The target, a bacterial NIF system FeS cluster assembly NifU N-terminal domain-containing protein, posed a problem of charge. Its site was largely helical, with a small hydrophobic patch among many aspartates and glutamates. Carboxylates are costly to take out of water, so a binder had to cover that patch while accommodating the acids around it.

Target sequence: MVSDELNEMYEEIVMDHYHNPRNTEFLSKPDYEVEKNNPFCGDEIKLQISLDQNQKIVVSVTGRGCAISQASGSLMAEKINLLPYKELQSNVDLFRKLIRDEMLSEEELDLLGDVSALSGVRKFPVRIKCAMLSWVALEEIIKKNN

The starting minibinder, 80 residues long: NPEPDWEALDEALSVLPEEKRTIPRFIARRLRAADVQRVIDAAREARRAGKSDEEIAAAVVPVMYRVFKEAYRRKRGRYQ

A model of the two together, with the target as the first chain:
Amino acid sequence: MVSDELNEMYEEIVMDHYHNPRNTEFLSKPDYEVEKNNPFCGDEIKLQISLDQNQKIVVSVTGRGCAISQASGSLMAEKINLLPYKELQSNVDLFRKLIRDEMLSEEELDLLGDVSALSGVRKFPVRIKCAMLSWVALEEIIKKNN
Amino acid sequence: NPEPDWEALDEALSVLPEEKRTIPRFIARRLRAADVQRVIDAAREARRAGKSDEEIAAAVVPVMYRVFKEAYRRKRGRYQ
């Protein structure tokens, strides 16, 4: 239930992250690194994570592909950078709720912040896969290191 | 450092259709008092002009979303 006007603002956020991606600085010795791709459409994401002394995330997300996959990676990186490692799984879970069209509370939407701009992809199954690529990479890191 | 007049904003938005009335909290927190006042002023001006509720909504919605986009762009500009 998102107005046409709010959708336009969300599209501006997506395009901003596509054209001006955040957290793209390569980590030469990351603690964790995962590459994911969609071989049928050519989307590619490389996720690198390092932990500082306080167990907080330094993240790099780079890649190529459609605007949705690239913007989703940038939005994810902006969201999780400098967060405690232990908070990563809850962020993945929240994003899955958003994409599955589950009812999110106002508090949950506030926690997602600008990531909420991706809500429109749930109407298009192909776009869901694009939006999830970086988050699947993140969850792979989490599962390997729990 | 004036705080936004949230009560007056709620009144200004009360004429909007339900789907256009809600301001996500993450957007609202970016708004300055002057941003909110612009939306309030648009509603008050339309009302003083004798416009119907539909016409007031038509005047307010464009101003509201212009303000939201400007607030987002201010955040973006701080990283350049």
């Amino acid at each position: 239930m998102v107005s046409d006007e709010l959708n336009e603002m969300y599209e501006e956020i997506v395009m901003d992250h596509y054209h001006n991606p955040r957290n793209t600085e390569f980590l030469s010795k990351p603690d964790y690194e995962v590459e994911k791709n969609n071989p049928f459409c050519g989307d590619e994401i490389k996720l690198q994570i390092s932990l500082d002394q306080n167990q907080k995330i330094v993240v790099s997300v780079t890649g190529r592909g459609c605007a949705i996959s690239q913007a989703s990676g940038s939005l994810m990186a902006e969201k999780i950078n400098l967060l405690p490692y232990k908070e990563l799984q809850s962020n993945v879970d929240l994003f899955r709720k958003l994409i599955r069209d589950e009812m999110l509370s106002e508090e949950e939407l506030d926690l997602l912040g600008d990531v909420s701009a991706l809500s429109g992809v749930r109407k298009f199954p192909v776009r869901i896969k694009c939006a999830m690529l970086s988050w699947v990479a993140l969850e792979e890191i989490i599962k390997k290191n729990n | 450092n004036p705080e936004p007049d949230w009560e007056a904003l709620d009144e200004a938005l009360s004429v909007l259709p339900e789907e256009k009335r809600t301001i996500p909290r993450f957007i609202a927190r970016r708004l300055r008092a002057a941003d909110v006042q612009r939306v309030i002023d648009a509603a008050r001006e339309a009302r003083r002009a004798g416009k119907s509720d539909e016409e007031i909504a038509a005047a307010v919605v464009p101003v509201m979303y212009r303000v939201f986009k400007e607030a987002y762009r201010r955040k973006r500009g701080r990283y350049q």

All structures and binding effects described here were predicted by computation, and none was measured in an experiment.

At the start, binder helix 4 lay along the target's N-terminal helix, from E5 to D16, while binder helix 2 met the target stretch from E106 to S116. Each step mutated the reference, meaning the best design so far, beginning with this one.

## Step 1: positions 24, 61 and 69

P24->I, V61->H and K69->N together ranked far lower than the reference. Isoleucine lost the proline's contact with target L6, and asparagine gave up the lysine's salt bridge to target E8, although H61 hydrogen-bonded to that acid. The binder shifted, losing its backbone hydrogen bonds to target E106 and D110, so the disturbance reached beyond the mutated sites.

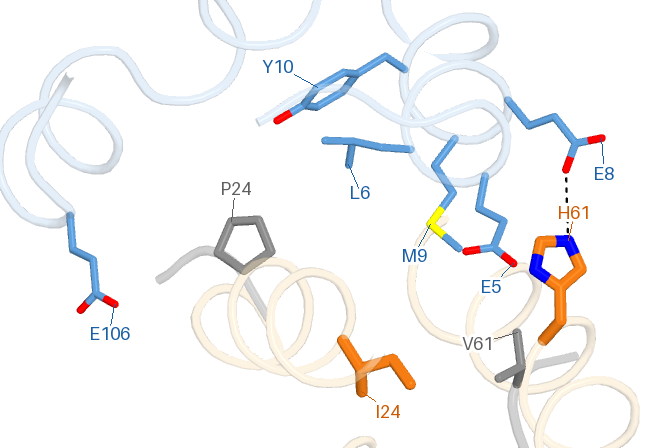
V61->H and P24->I, with old side chains in gray, new ones in orange, and target residues including E5, L6 and E8 in blue. The close-ups each come from a single predicted structure, whose polar contacts are dashed; the text goes by what most predictions agree on, which may be fewer bonds.

## Step 2: positions 61, 72 and 73

With V61->K, Y72->H and R73->Y, all in helix 4, the design ranked lower. K61 still leaned on target E5, and H72 kept the hydrogen bond to target D16. Y73, however, replaced a salt bridge to target E12 with a hydrogen bond and packing, and binder K20 lost its bridge to E5. Poorer charge pairing may have contributed.

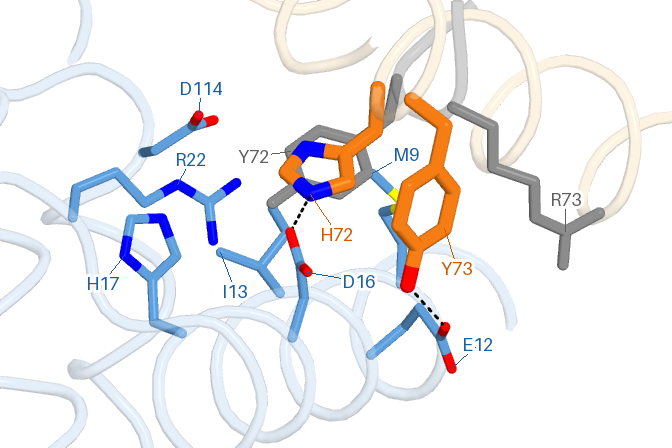
Y72->H and R73->Y beside target M9, E12, I13 and D16.

## Step 3: positions 26, 62 and 75

The combination of F26->V, P62->F and K75->R ranked much lower. The ring at 26 had rested against target Y10, G113 and S116; the smaller valine met E106, L109 and D110 in a shifted pose. F62 only grazed target E5, and R75 kept the bridge to target D114 but lost E78. No single mutation could be blamed.

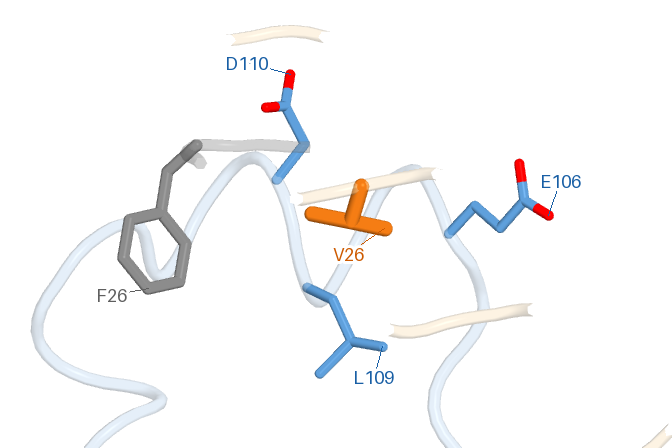
F26->V near target E106, L109 and D110, with the old binder laid onto the new pose.

## Step 4: positions 20, 29 and 76

K20->W, R29->A and R76->E sent the design far lower in rank. The original residues had formed salt bridges with target E5, D110 and D16, respectively. The mutant could not be placed reliably, so its contacts were unknown, but shedding so much positive charge opposite an acidic surface was a plausible cause.

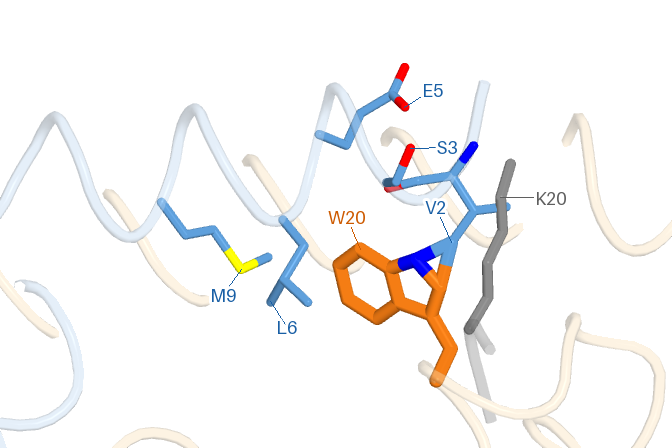
K20->W with target S3, E5 and L6.

## Step 5: position 19

E19->Y ranked about level with the reference and was not kept. The glutamate, in a binder loop, had touched target M1, and tyrosine touched both M1 and S3. Extra packing against a chain end, which is often mobile, apparently counted for little.

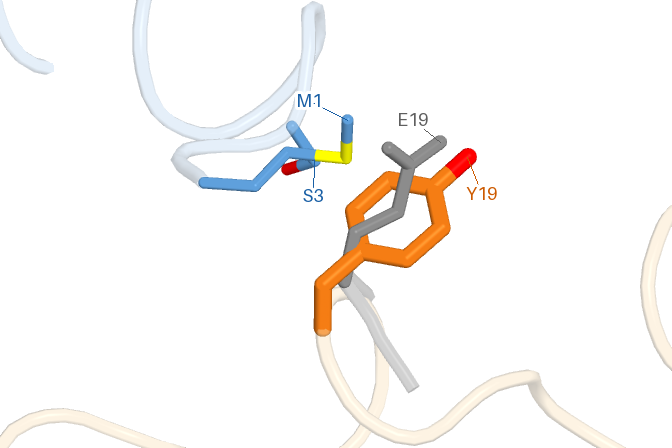
E19->Y beside target M1 and S3.

## Step 6: positions 19, 26 and 65

A design carrying E19->L, F26->Q and Y65->R ranked far lower. Besides altering the neighbor of target M1, it removed an aromatic ring from each interface helix: F26 had covered target Y10, G113 and S116, and Y65 target E5 and L6. No dependable pose emerged, leaving lost ring packing as only a possible explanation.

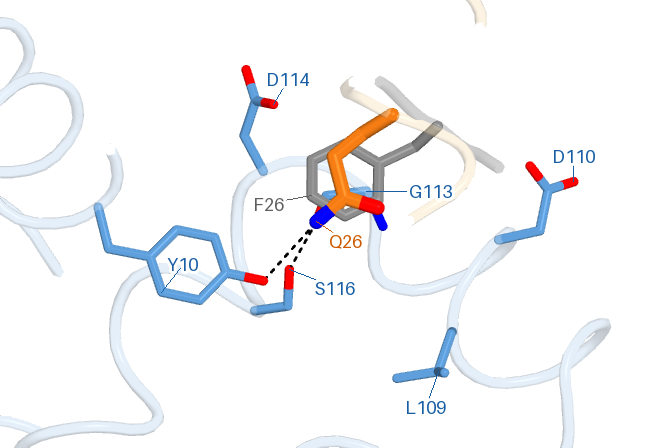
F26->Q among target Y10, D110, G113 and S116.

## Step 7: positions 26, 69 and 76

F26->H, K69->R and R76->K ranked higher, and all three passed into the new reference. Histidine kept the backbone hydrogen bond to target D110 and the contact with G113, while leaving Y10 and S116. R69 bridged to target E12 where lysine had paired with E8, and binder R73 lost its own bridge to E12. K76 preserved the pairing with target D16. Binder R25 also traded its backbone hydrogen bond to target E106 for a salt bridge. The rearranged ion pairs may have helped, but the mutations' effects could not be separated.

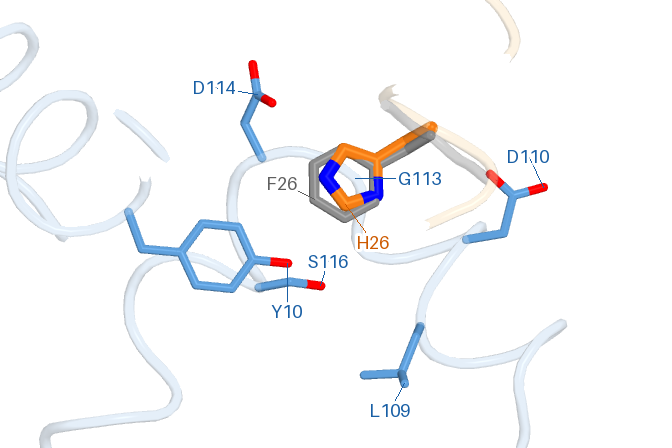
F26->H among target Y10, D110, G113 and S116.

## Step 8: positions 19, 61 and 65

Against the new reference, E19->M, V61->H and Y65->N ranked far lower. M19 made no lasting contact, and H61 lay on target E5 as valine had. N65 hydrogen-bonded to the E5 backbone but lost the tyrosine's packing on target L6 and M9, suggesting that a short amide covered this hydrophobic patch poorly.

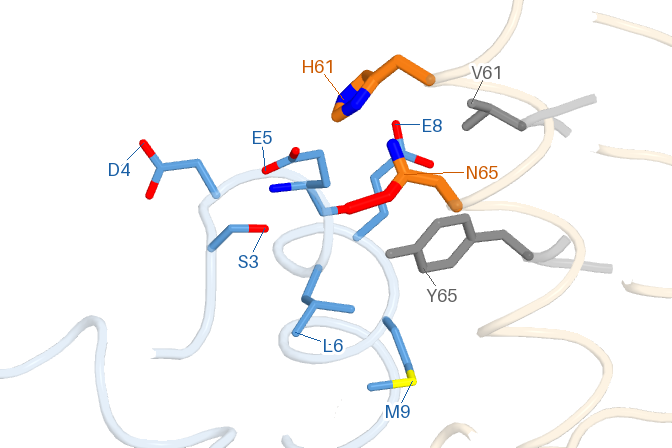
Y65->N and V61->H facing target E5, L6, E8 and M9.

## Step 9: position 76

The charge reversal K76->E ranked higher and was carried forward. Lysine had paired with target D16; glutamate paired instead with target R22, a basic residue amid the acids, while binder R78 took over D16. These bridges seemingly outweighed the repulsion from placing E76 near target D16, E78 and D114, and binder R78 near target R22.

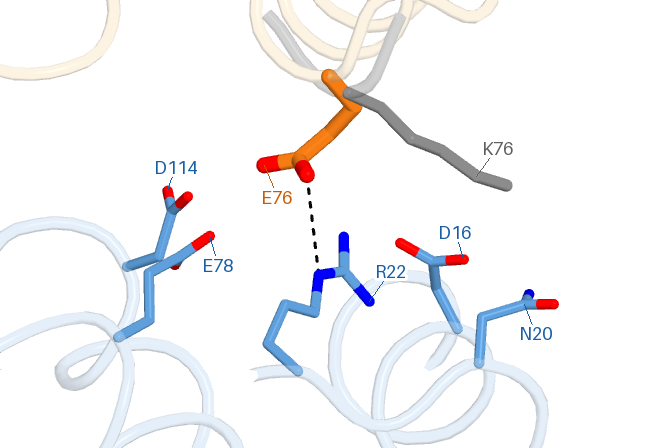
K76->E with target D16, R22, E78 and D114.

## Step 10: position 69

Restoring lysine with R69->K gave a design that ranked far lower. Lysine still lay against target M9 and E12 but formed no salt bridge; E12 paired with binder R73 instead, and binder Y65 slipped off M9. Since the charge was unchanged, arginine's reach and broad guanidinium group probably mattered in this background.

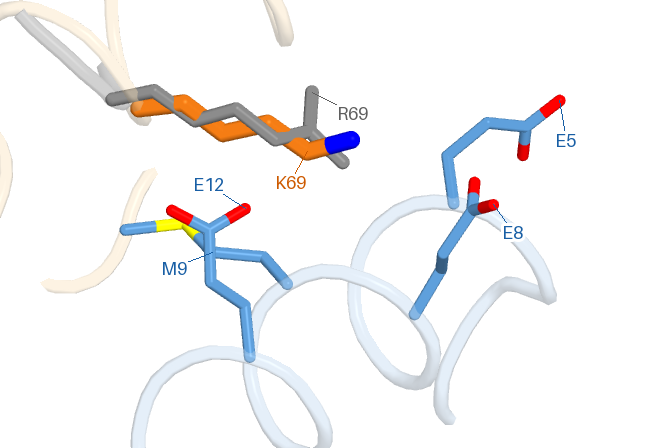
R69->K opposite target E8, M9 and E12.

## Step 11: positions 19, 61 and 65

Introducing E19->N, V61->L and Y65->I left the design ranking much lower. Position 19 still only brushed the target's N-terminus, and L61 stayed on target E5. I65 also touched E5 but lost L6 and M9, as asparagine had. This hinted that hydrophobicity without the ring's reach was insufficient.

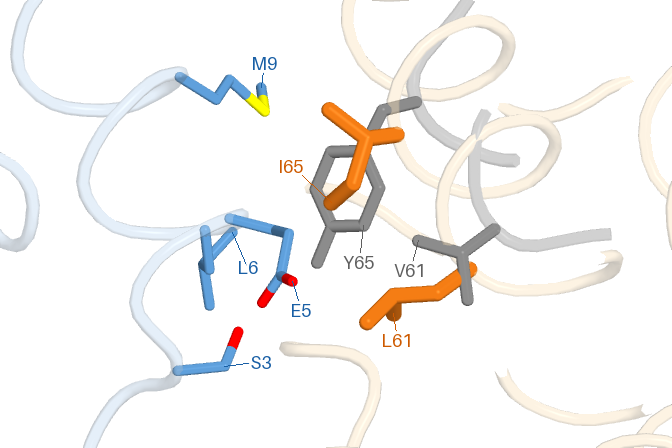
Y65->I and V61->L facing target E5, L6 and M9.

## Step 12: position 29

R29->M ranked far lower. The arginine in helix 2 had formed a salt bridge with target D110, whereas methionine, long but neutral, found no stable partner. Binder R25 switched its bridge from target E106 to D110, which apparently did not make up the loss.

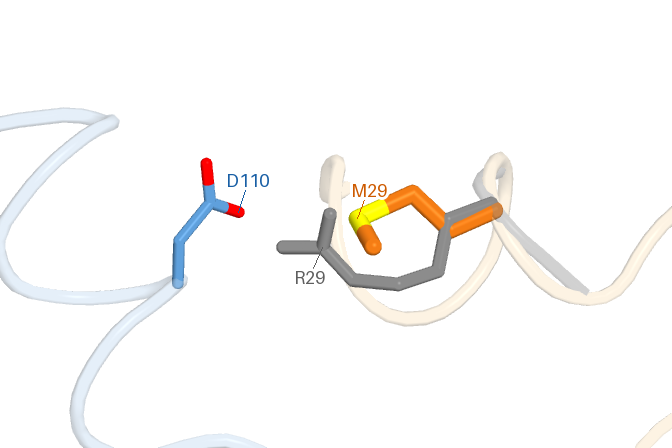
R29->M beside target D110.

## Step 13: position 30

One residue along, R30->L ranked lower. Leucine lost the arginine's bridge to target D114 and made no steady contact of its own. The penalty was milder than at 29, perhaps because binder K75 still paired with D114, although it let go of target E78.

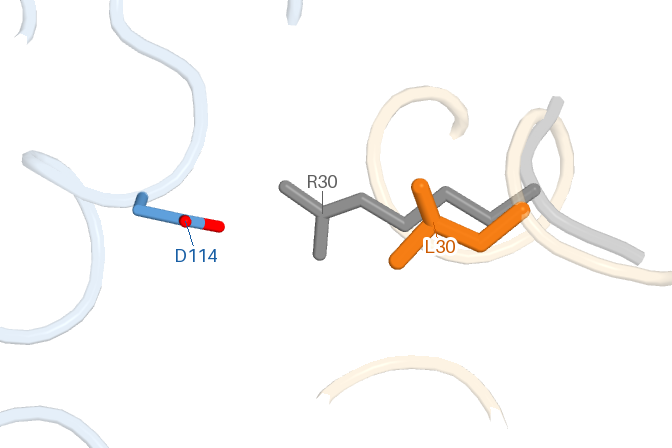
R30->L beside target D114.

## Step 14: position 20

In the loop before helix 2, K20->I ranked far lower. It exchanged a salt bridge to target E5 for hydrophobic contact with target V2, and binder P24 came away from target L6. Packing at the chain's tip seemed a poor substitute for holding the helix itself.

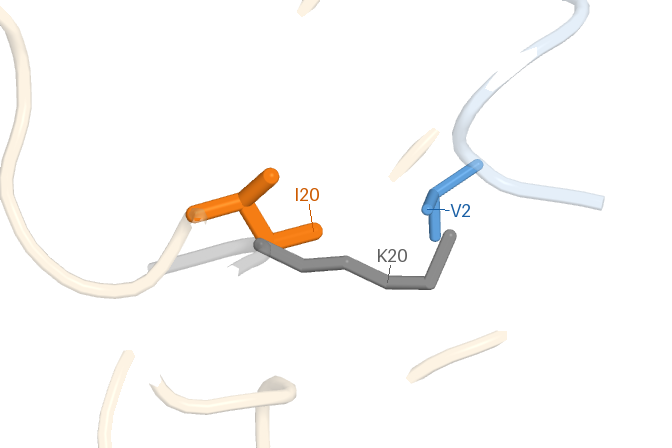
K20->I near target V2, with the old binder superposed on the new pose.

## Step 15: position 25

The R25->P variant ranked lower. Proline kept the packing on target E106 and D110 and added L109, but could not reproduce the arginine's salt bridge to E106. Proline is often tolerated at the start of a helix, so the missing charge seemed a likelier cause than distortion.

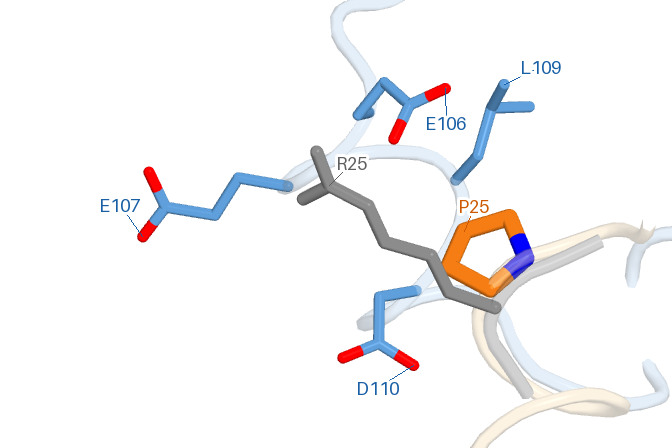
R25->P against target E106, L109 and D110.

## Step 16: position 76

E76->R, a return to the starting residue, ranked lower. Arginine paired with target D16, the bridge to target R22 vanished, and binder R78 lost D16. Both basic residues had now ranked below glutamate, supporting the idea that this position was better spent on R22.

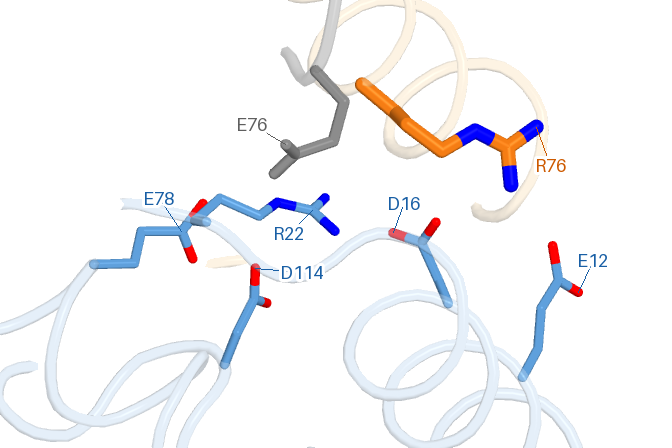
E76->R with target D16, R22, E78 and D114.

## Step 17: positions 19, 72 and 78

Together, E19->F, Y72->F and R78->K ranked far lower. E19 had scarcely met the target, but Y72 had hydrogen-bonded to target D16 and R22, and R78 had bridged to D16. Removing the hydroxyl and shortening the cation may have undone that network, though the new pose was too uncertain to tell.

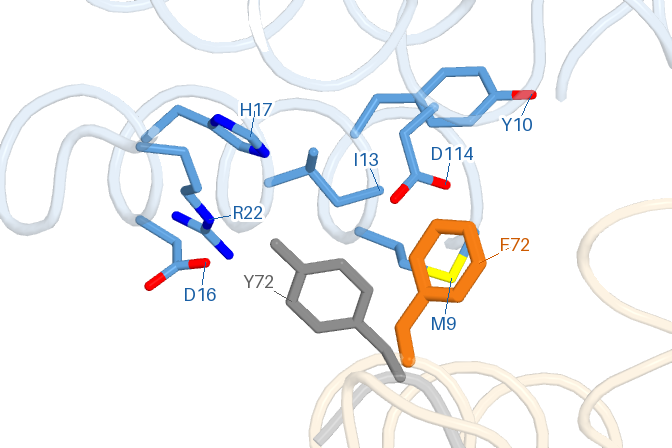
Y72->F among target I13, D16, H17 and R22.

## Step 18: position 29

With R29->Y, the design ranked much lower. Tyrosine only skimmed target D110, the arginine's salt-bridge partner, and binder H26 lost its backbone hydrogen bond to the same residue. Neither methionine nor tyrosine had stood in for arginine, which pointed to a need for positive charge here.

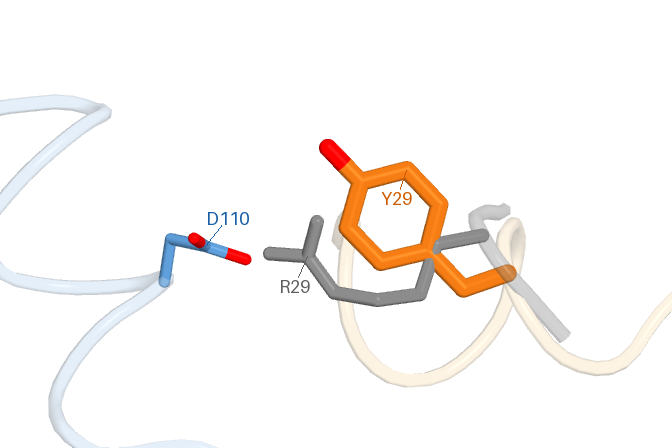
R29->Y beside target D110.

## What the predictions favored

The best design came from step 9 and ranked higher than the start, with a confidently predicted interface. Its net mutations were F26->H, K69->R and R76->E.

Final sequence: NPEPDWEALDEALSVLPEEKRTIPRHIARRLRAADVQRVIDAAREARRAGKSDEEIAAAVVPVMYRVFREAYRRKEGRYQ

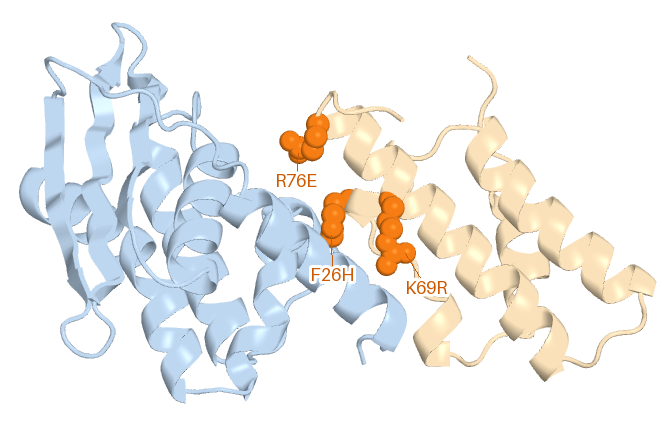
The final complex, with the target in pale blue, the binder in pale orange and the side chains that differ from the start as orange spheres.

The predictions favored an aromatic center surrounded by well-placed charges. Binder Y65, F68 and Y72 covered target L6, M9 and I13, while H26 sat against target G113. Designs that replaced either tyrosine or removed the ring at 26 ranked lower, though always with other mutations present, and F68 was never varied.

Single mutations gave firmer evidence. Predicted binding depended strongly on binder K20, R29 and R69, paired with target E5, D110 and E12, and more moderately on binder R25 and R30, paired with target E106 and D114. The changes to avoid were neutral replacements at 20, 25, 29 or 30, and even lysine at 69. Yet positive charge was not favored everywhere: at 76 the predictions preferred a glutamate facing target R22, with binder R78 left to satisfy target D16.